Q: The target is the bacterial large ribosomal subunit protein bL21: MSYAIIETGGKQYRVEVGRFYDVELLEAEPDSKLTIDKVLFANLDGDISIGQPIVDNASVEVTVLRHLKAKKVIVYKMRPKKKTRRKNGHRQPLSRIMVEAINLSGKAA

The starting nanobody, numbered sequentially, is: QVQLQESGGGLVQAGGSLRLSCAASGSISSKAIMTWYRQAPGKQREWVATMASHGETDYASSVEGRFTLSRDNAKNTVYLQMNSLKPEDTAVYYCNLIQGGRYYWGQGTQVTVSS

A model of the two together, with the target as the first chain:
């Protein structure tokens, strides 16, 4: 089994080749190819690399499929005052990526 | 090597349906990604739909609700069911397969939707 832990948009994601992932909004256009170099951990069929904090010479190749918004989340203000509780909707902007390859020192999965 | 063959294109009236097939031959990875693109004359290639390796699907907003991906793993074939076709769906449809960081393309199949 091959996977990597990447960091983008201040968040970490465990990714496998051939899968979709919704990550924090990327500035790339849809249908763009990107290389993600912030790899914190990689396992290529049992060959483990642990970042300190970044795994050197590791990258994850992705294609941005589209941009979207996450499901609406209702945020309550927890106030003991007498006013009616207000609901605030928030939908996090995201990018859907397709993970095409995980590279480590010239090896790919 | 991997080879892709699209089929199922043709001429259809608006509101009609077609089913495209993309048959893959050769050494196909269980992690392969299969995607449909289309290109109308004088326009840039446009993403249509993708099937990820575990069967997850996603669609361009212009076709969502009208087009449906499916697959037959025994035949290494992905299907694009296209319903409620519109003249703006007229294009050459290309099948794409991604595995091992490499892209493989079919020759394309023409879809023409008359009003």
């Amino acid at each position: 089994m091959s996977y990597a832990i990447i960091e983008t948009g201040g968040k970490q994601y465990r990714v496998e080749v051939g899968r979709f992932y919704d990550v924090e909004l990327l500035e790339a256009e849809p249908d763009s190819k990107l290389t993600i170099d912030k790899v914190l951990f990689a396992n290529l069929d049992g060959d483990i690399s642990i970042g300190q904090p970044i795994v050197d010479n590791a990258s994850v190749e992705v294609t941005v499929l589209r941009h979207l918004k996450a499901k609406k989340v209702i945020v309550y203000k927890m106030r003991p005052k007498k006013k009616t509780r207000r609901k605030n909707g928030h939908r996090q902007p995201l990018s859907r990526i397709m993970v095409e390859a995980i590279n480590l020192s010239g090896k790919a999965a | 090597q991997v080879q892709l063959q699209e089929s199922g294109g043709g001429l259809v009236q608006a509101g009609g349906s077609l089913r495209l097939s993309c048959a893959a031959s050769g050494s196909i990875s269980s992690k392969a990604i299969m995607t449909w693109y289309r290109q109308a004359p004088g326009k840039q290639r446009e993403w249509v739909a993708t099937m990820a390796s575990h069967g997850e699907t996603d669609y361009a907003s212009s076709v969502e609700g009208r087009f449906t991906l499916s697959r037959d793993n025994a035949k290494n074939t992905v299907y694009l069911q296209m319903n409620s076709l519109k003249p703006e769906d007229t294009a050459v449809y290309y099948c794409n397969l991604i595995q091992g960081g490499r892209y493989y393309w079919g020759q394309g199949t023409q879809v023409t939707v008359s009003s």

A: Every structure and binding outcome here comes from computation, not measurement.

Q: Would the binder mutations Ala52Asp, Asp58Trp and Tyr103Trp be a predicted gain or loss?

A: A loss, with no reliable pose. In the baseline, Ala52 in CDR2 rests on target Phe20, Asp58 in the same loop forms salt bridges with target Arg66 and Arg96, and Tyr103 in CDR3 hydrogen-bonds to target Glu100. Tryptophan cannot replace those salt bridges, though any of the mutations could be responsible.

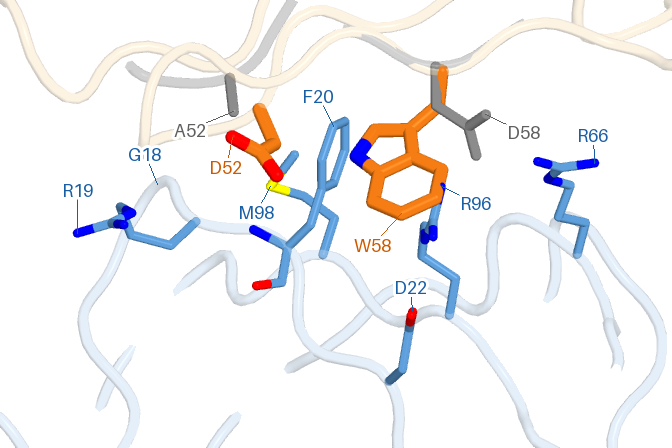
Asp58Trp and Ala52Asp overlaid on the baseline pose, with old side chains gray, new ones orange and target residues, including Phe20, Arg66 and Arg96, blue. Each close-up shows one of several predicted models, with close polar atoms joined by dashes; the discussion ignores those that don't recur across predictions.

Q: How do Glu56Leu, Thr57Lys, Tyr59Phe and Tyr103Asp affect the computed favourability of binding?

A: It goes down, and the placement becomes uncertain. Binder Glu56 in CDR2 pairs with target Arg19, while its neighbours Thr57 and Tyr59 only graze the target. Leucine removes that charge pair, and Asp103 may be repelled by target Glu100.

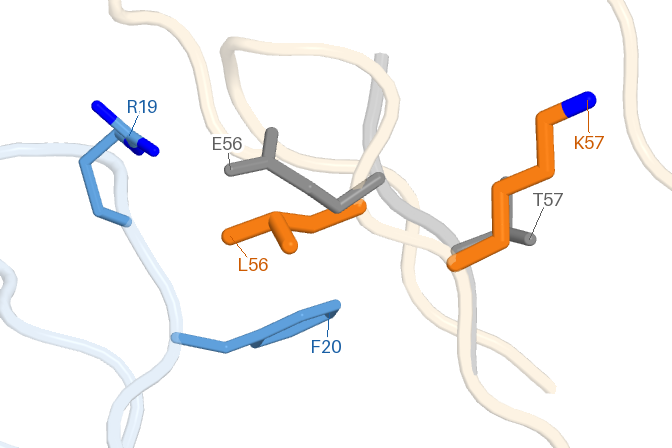
Glu56Leu and Thr57Lys overlaid on the baseline pose, beside target Arg19 and Phe20.

Q: I only have budget for predicted improvements. Does Ile28Val with Lys31Asp, Ser53Ile and Tyr103His qualify?

A: It doesn't; predicted binding drops, with no dependable pose. In CDR1, Ile28 has no steady contact and Lys31 leans on target Val17. Ser53 in CDR2 hydrogen-bonds to target Gly18 through both backbone and side chain. Isoleucine lacks the hydroxyl and might crowd that close approach, but its effect is not isolated.

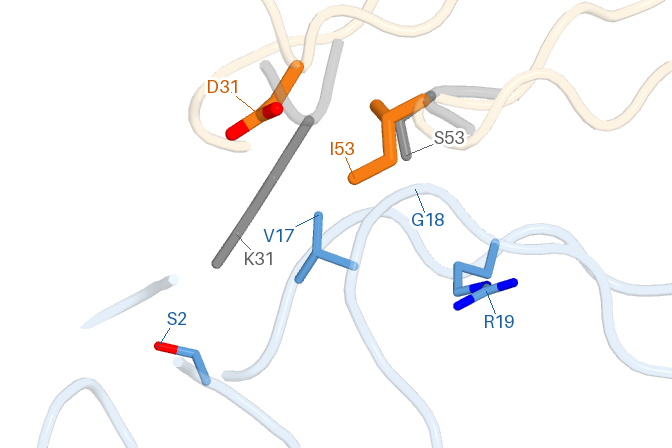
Ser53Ile and Lys31Asp near target Val17 and Gly18.

Q: With Ile33Trp, Thr50Val, His54Trp and Asp58Trp, is modelled binding tightened or loosened?

A: Loosened, by the look of it, and no clear arrangement emerges. Ile33 in CDR1 nestles against target Gly18, Met98 and Glu100, while CDR2's Thr50 and His54 meet target Phe20 and Arg19 respectively. The tryptophans may be too bulky, and the acid at 58 is again missing.

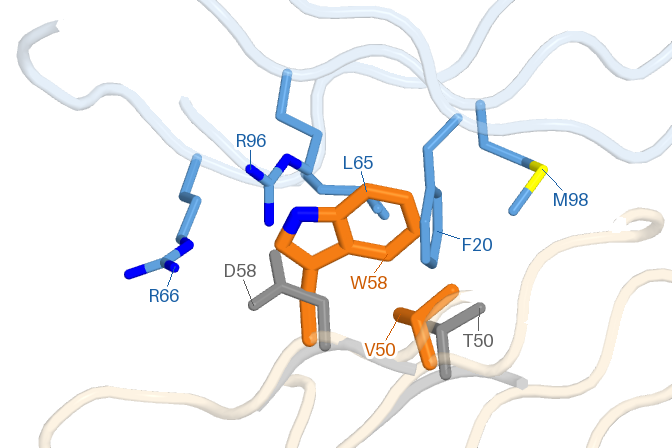
Asp58Trp and Thr50Val overlaid on the baseline pose, near target Phe20, Arg66 and Arg96.

Q: Would Glu56Leu alone be a gain or a loss?

A: A predicted loss, leaving the pose unresolved. The glutamate lies against target Phe20 as well as pairing with Arg19. Leucine could offer greasy contact with the ring but has no charge, which suggests an acid suits this spot.

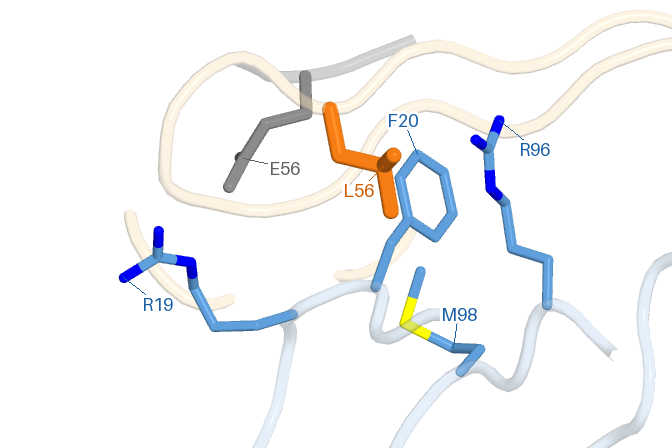
Glu56Leu overlaid on the baseline pose, beside target Arg19 and Phe20.

Q: What does Glu56Pro do to the expected favourability of binding?

A: It goes down, again without a trustworthy pose. Proline also removes the charge facing target Arg19, and its ring may constrain CDR2 awkwardly.

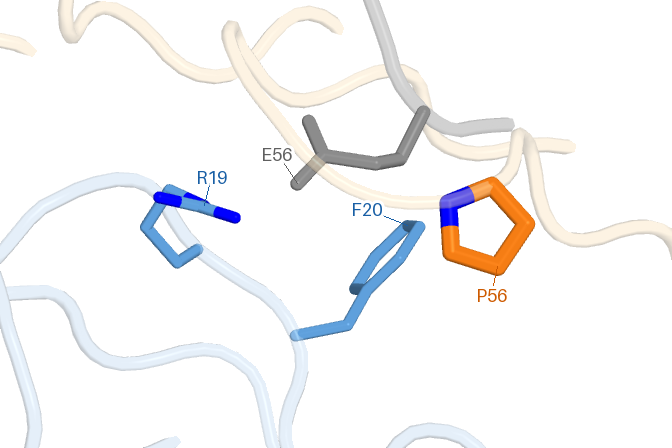
Glu56Pro overlaid on the baseline pose, beside target Arg19 and Phe20.

Q: Does Ile33Ser with His54Ser, Asp58Trp and Tyr103Ile earn a place in my budget?

A: It doesn't; computed binding falls, and the binder finds no settled position. The serines offer less surface to target Met98 and Arg19, Ile103 cannot hydrogen-bond to target Glu100, and Trp58 lacks the charge for the arginines. Their individual costs are unknown.

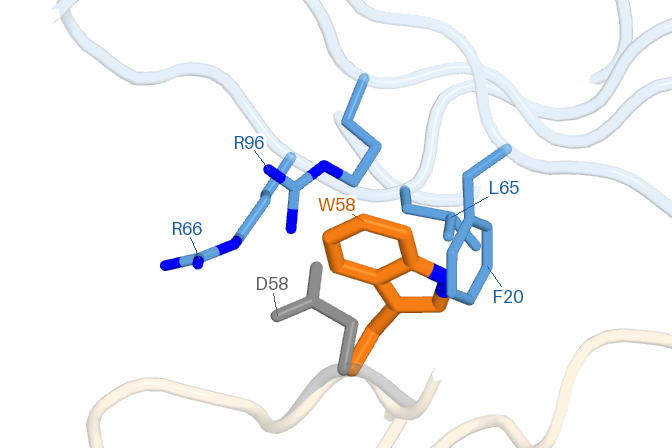
Asp58Trp overlaid on the baseline pose, near target Arg66 and Arg96.

Q: Is predicted binding tighter or looser with Ala52Gly?

A: Much tighter, and this candidate becomes the baseline. Alanine presses on target Phe20, whereas glycine only brushes Phe20 and Gly18. Binder Tyr103 also gains a hydrogen bond to target Lys33. Removing the methyl group may let CDR2 settle more comfortably against the target.

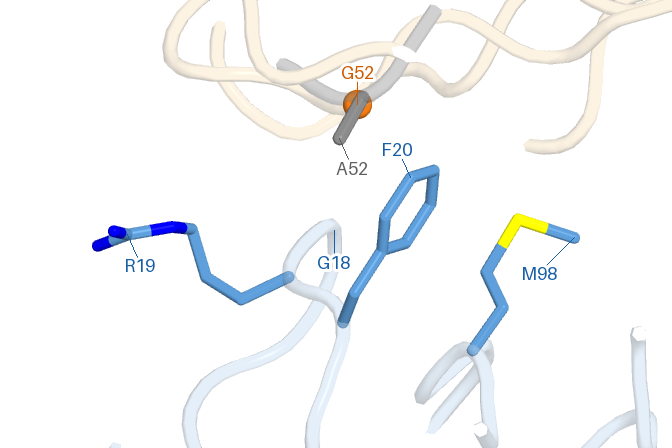
Ala52Gly beside target Gly18 and Phe20.

Q: Would Gly52Leu, Ser53Gly, Glu56Asp and Asp58Glu be a gain or a loss?

A: A large predicted loss, with no credible pose. Both acids keep their charge but change their reach toward the target's arginines, and Gly53 loses the hydroxyl that bonds to target Gly18. Leucine adds bulk where trimming helps, making it a plausible but unproven culprit.

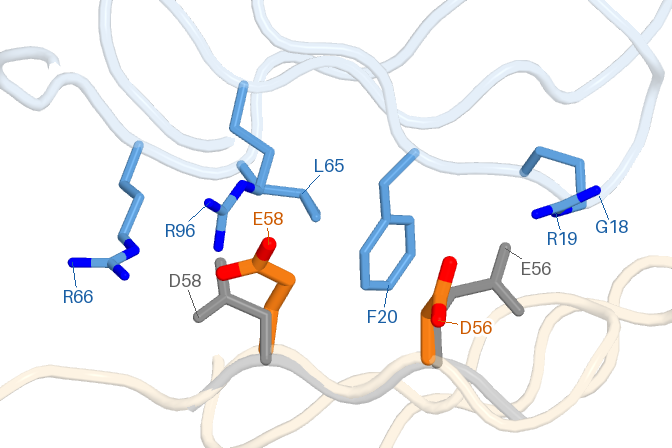
Asp58Glu and Glu56Asp overlaid on the baseline pose, near target Arg19, Arg66 and Arg96.

Q: How does computed favourability respond to Glu56Gln, Thr57Asn, Ile98Leu and Tyr103Phe?

A: It falls sharply, and the pose is in doubt. Gln56 is neutral beside target Arg19, and Phe103 lacks the hydroxyl that bonds to target Lys33 and Glu100. Either could matter, as could reshaping CDR3's Ile98, which sits against Glu100.

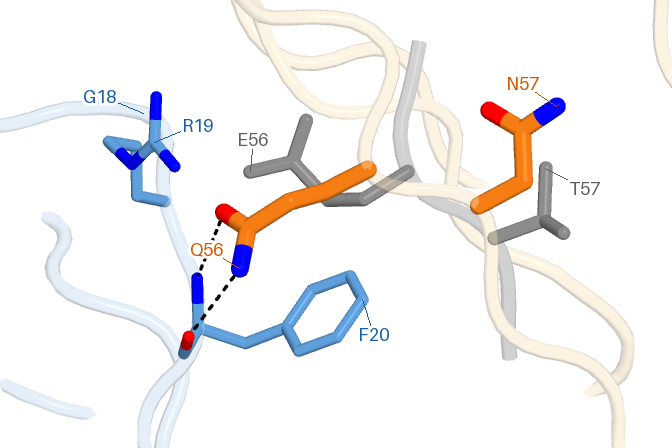
Glu56Gln and Thr57Asn near target Arg19 and Phe20.

Q: Does Lys31Arg with Ile98Val and Tyr103His qualify for my budget?

A: It qualifies; predicted binding goes up, and all three enter the baseline. Arg31 keeps the contact with target Val17, and Val98 the one with Glu100. His103 retains the hydrogen bond to Glu100 but lets go of target Lys33.

The backbone of binder Gly101 now bonds to both Lys33 and Glu100, and framework Trp47 shifts from target Leu65 to Arg66. Smaller CDR3 side chains may let that loop approach more closely, though no single mutation can be credited.

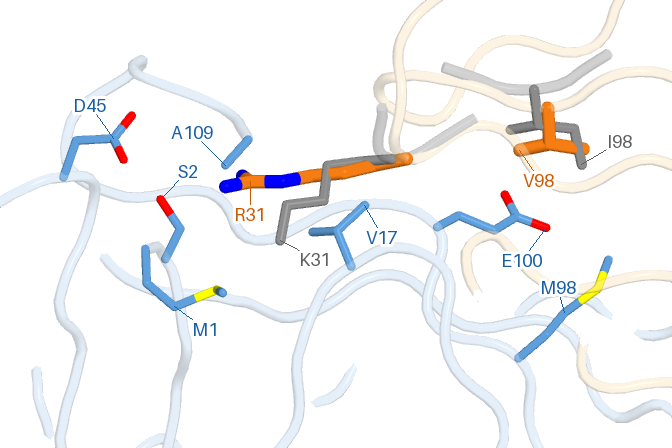
Lys31Arg and Ile98Val near target Val17, Met98 and Glu100.

Q: Do Ala32Tyr, Met34Leu, Glu56Asp and Tyr59Gly tighten or loosen modelled binding?

A: They appear to tighten it, and all four are carried forward. Positions 32 and 34 in CDR1 make no steady target contact before or after, and 59 still just skims target Arg66. The shorter Asp56 stays on target Phe20 but loses the Arg19 salt bridge, so that bridge is evidently dispensable here.

Binder Trp47 regains target Leu65, while Arg31 leaves Val17 and Ser53 keeps only its backbone bond to Gly18. These contacts do not explain the gain.

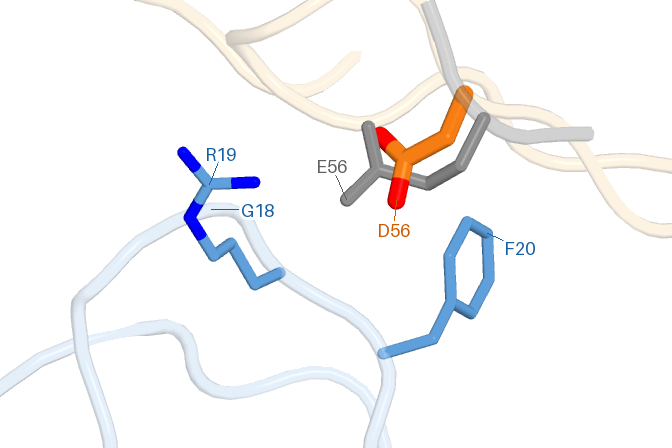
Glu56Asp beside target Arg19 and Phe20.

Q: Would Asp56Asn, Thr57Leu and Asp58Ile be a gain or a loss?

A: A heavy predicted loss, with no firm placement. Thr57 has little contact to lose, but the other mutations strip both acids from CDR2, including the partner of target Arg66 and Arg96. Poorer charge matching is a likely explanation.

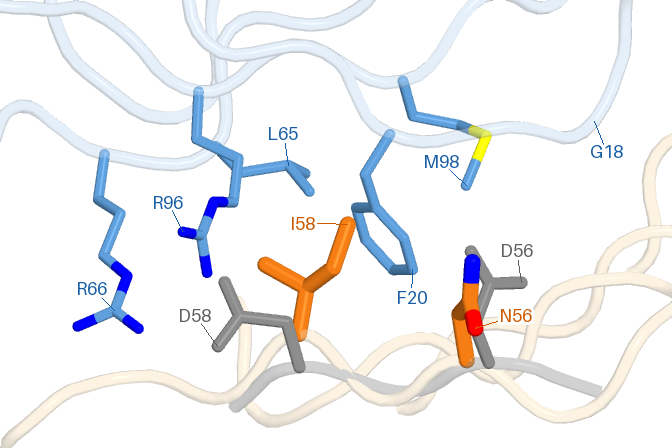
Asp58Ile and Asp56Asn overlaid on the baseline pose, near target Phe20, Arg66 and Arg96.

Q: How is predicted favourability affected by Ile33Gln, Ser53Lys, Asp56Tyr and Thr57Lys?

A: It drops steeply, and the binder's position is unclear. Glutamine replaces a hydrophobic contact with target Met98, and lysine adds bulk where the binder's backbone meets target Gly18. Adding lysines while removing an acid may also disfavour this arginine-rich surface.

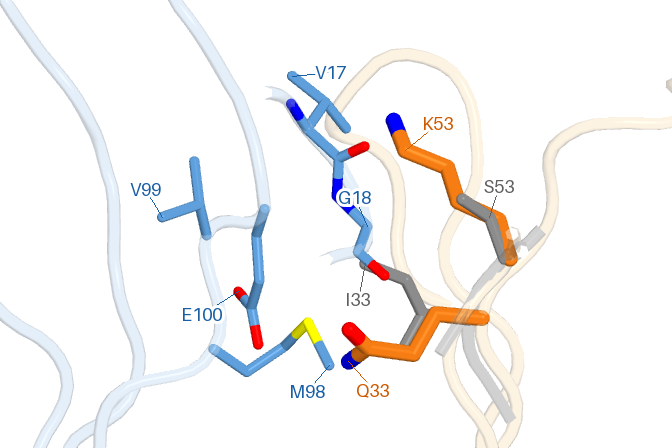
Ile33Gln and Ser53Lys overlaid on the baseline pose, near target Gly18, Met98 and Glu100.

Q: Is His54Arg with Asp56Glu and Gly59Asp worth my budget?

A: It isn't; computed binding goes down a long way. Glu56 restores the salt bridge with target Arg19, Asp59 makes a backbone hydrogen bond to target Arg66, and Ser53 recovers its side-chain bond to Gly18. Arg54 pairs with target Glu16, but it trades histidine's hydrogen bond to Arg19 for a positive charge close to that arginine. Repulsion may outweigh the new bonds, although this mutation is not tested alone.

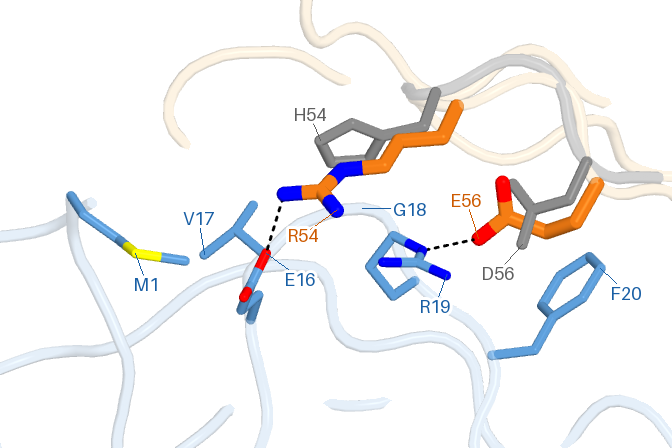
His54Arg and Asp56Glu near target Glu16, Arg19 and Phe20.

Q: With Ser53Ala, Asp58Asn, Gly59Val and Gly101Pro, is binding expected to tighten or loosen?

A: To loosen greatly, with no convincing pose. Ala53 could in principle keep the backbone bond to target Gly18, but Asn58 cannot form salt bridges. Replacing the glycines, which lie lightly against target Arg66 and Glu100, may also restrict the loops.

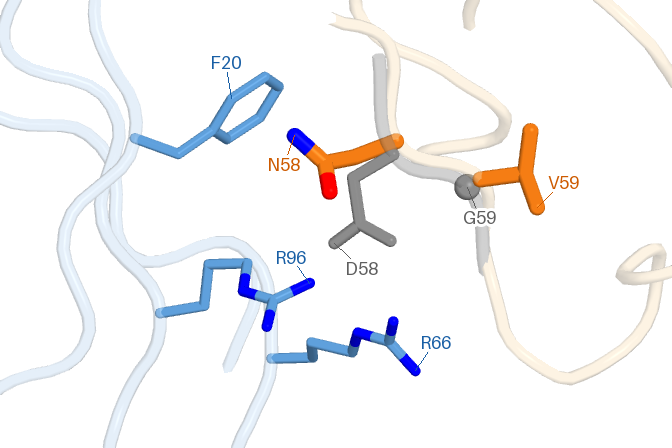
Asp58Asn and Gly59Val overlaid on the baseline pose, near target Arg66 and Arg96.

Q: Which design comes out best overall?

A: The one carrying Lys31Arg, Ala32Tyr, Met34Leu, Ala52Gly, Glu56Asp, Tyr59Gly, Ile98Val and Tyr103His. It is predicted to bind far better than the start, with a confidently modelled interface.

Its sequence is: QVQLQESGGGLVQAGGSLRLSCAASGSISSRYILTWYRQAPGKQREWVATMGSHGDTDGASSVEGRFTLSRDNAKNTVYLQMNSLKPEDTAVYYCNLVQGGRHYWGQGTQVTVSS

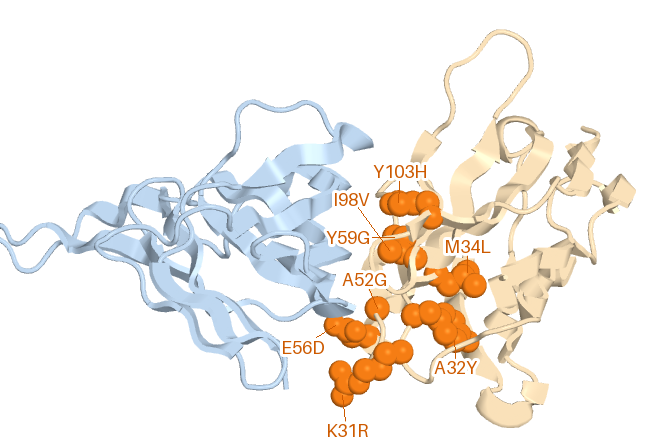
The final complex, with the target pale blue, the binder pale orange and side chains that differ from the start as orange spheres.

Q: What does this target want from a binder?

A: The predictions favour a compact, acidic CDR2 around target Phe20. Glycine at binder position 52 is the one gain traced to a single mutation. Nearby, Thr50 rests on Phe20, Ser53 bonds backbone to backbone with target Gly18, and His54 hydrogen-bonds to target Arg19. Asp58 pairs with target Arg66 and Arg96, and position 56 favours an acid even without a salt bridge.

Around that centre, the predictions favour hydrophobic Ile33 on target Met98, with Val98 and hydrogen-bonding His103 at target Glu100. Framework Trp47 covers target Leu65 and Arg66, and Tyr37 meets target Asp31.

They argue against leucine or proline at 56. With less certainty, since these mutations only appear in combinations, they also disfavour replacing Asp58, adding bulk at 52 or 53, and placing a positive charge beside target Arg19.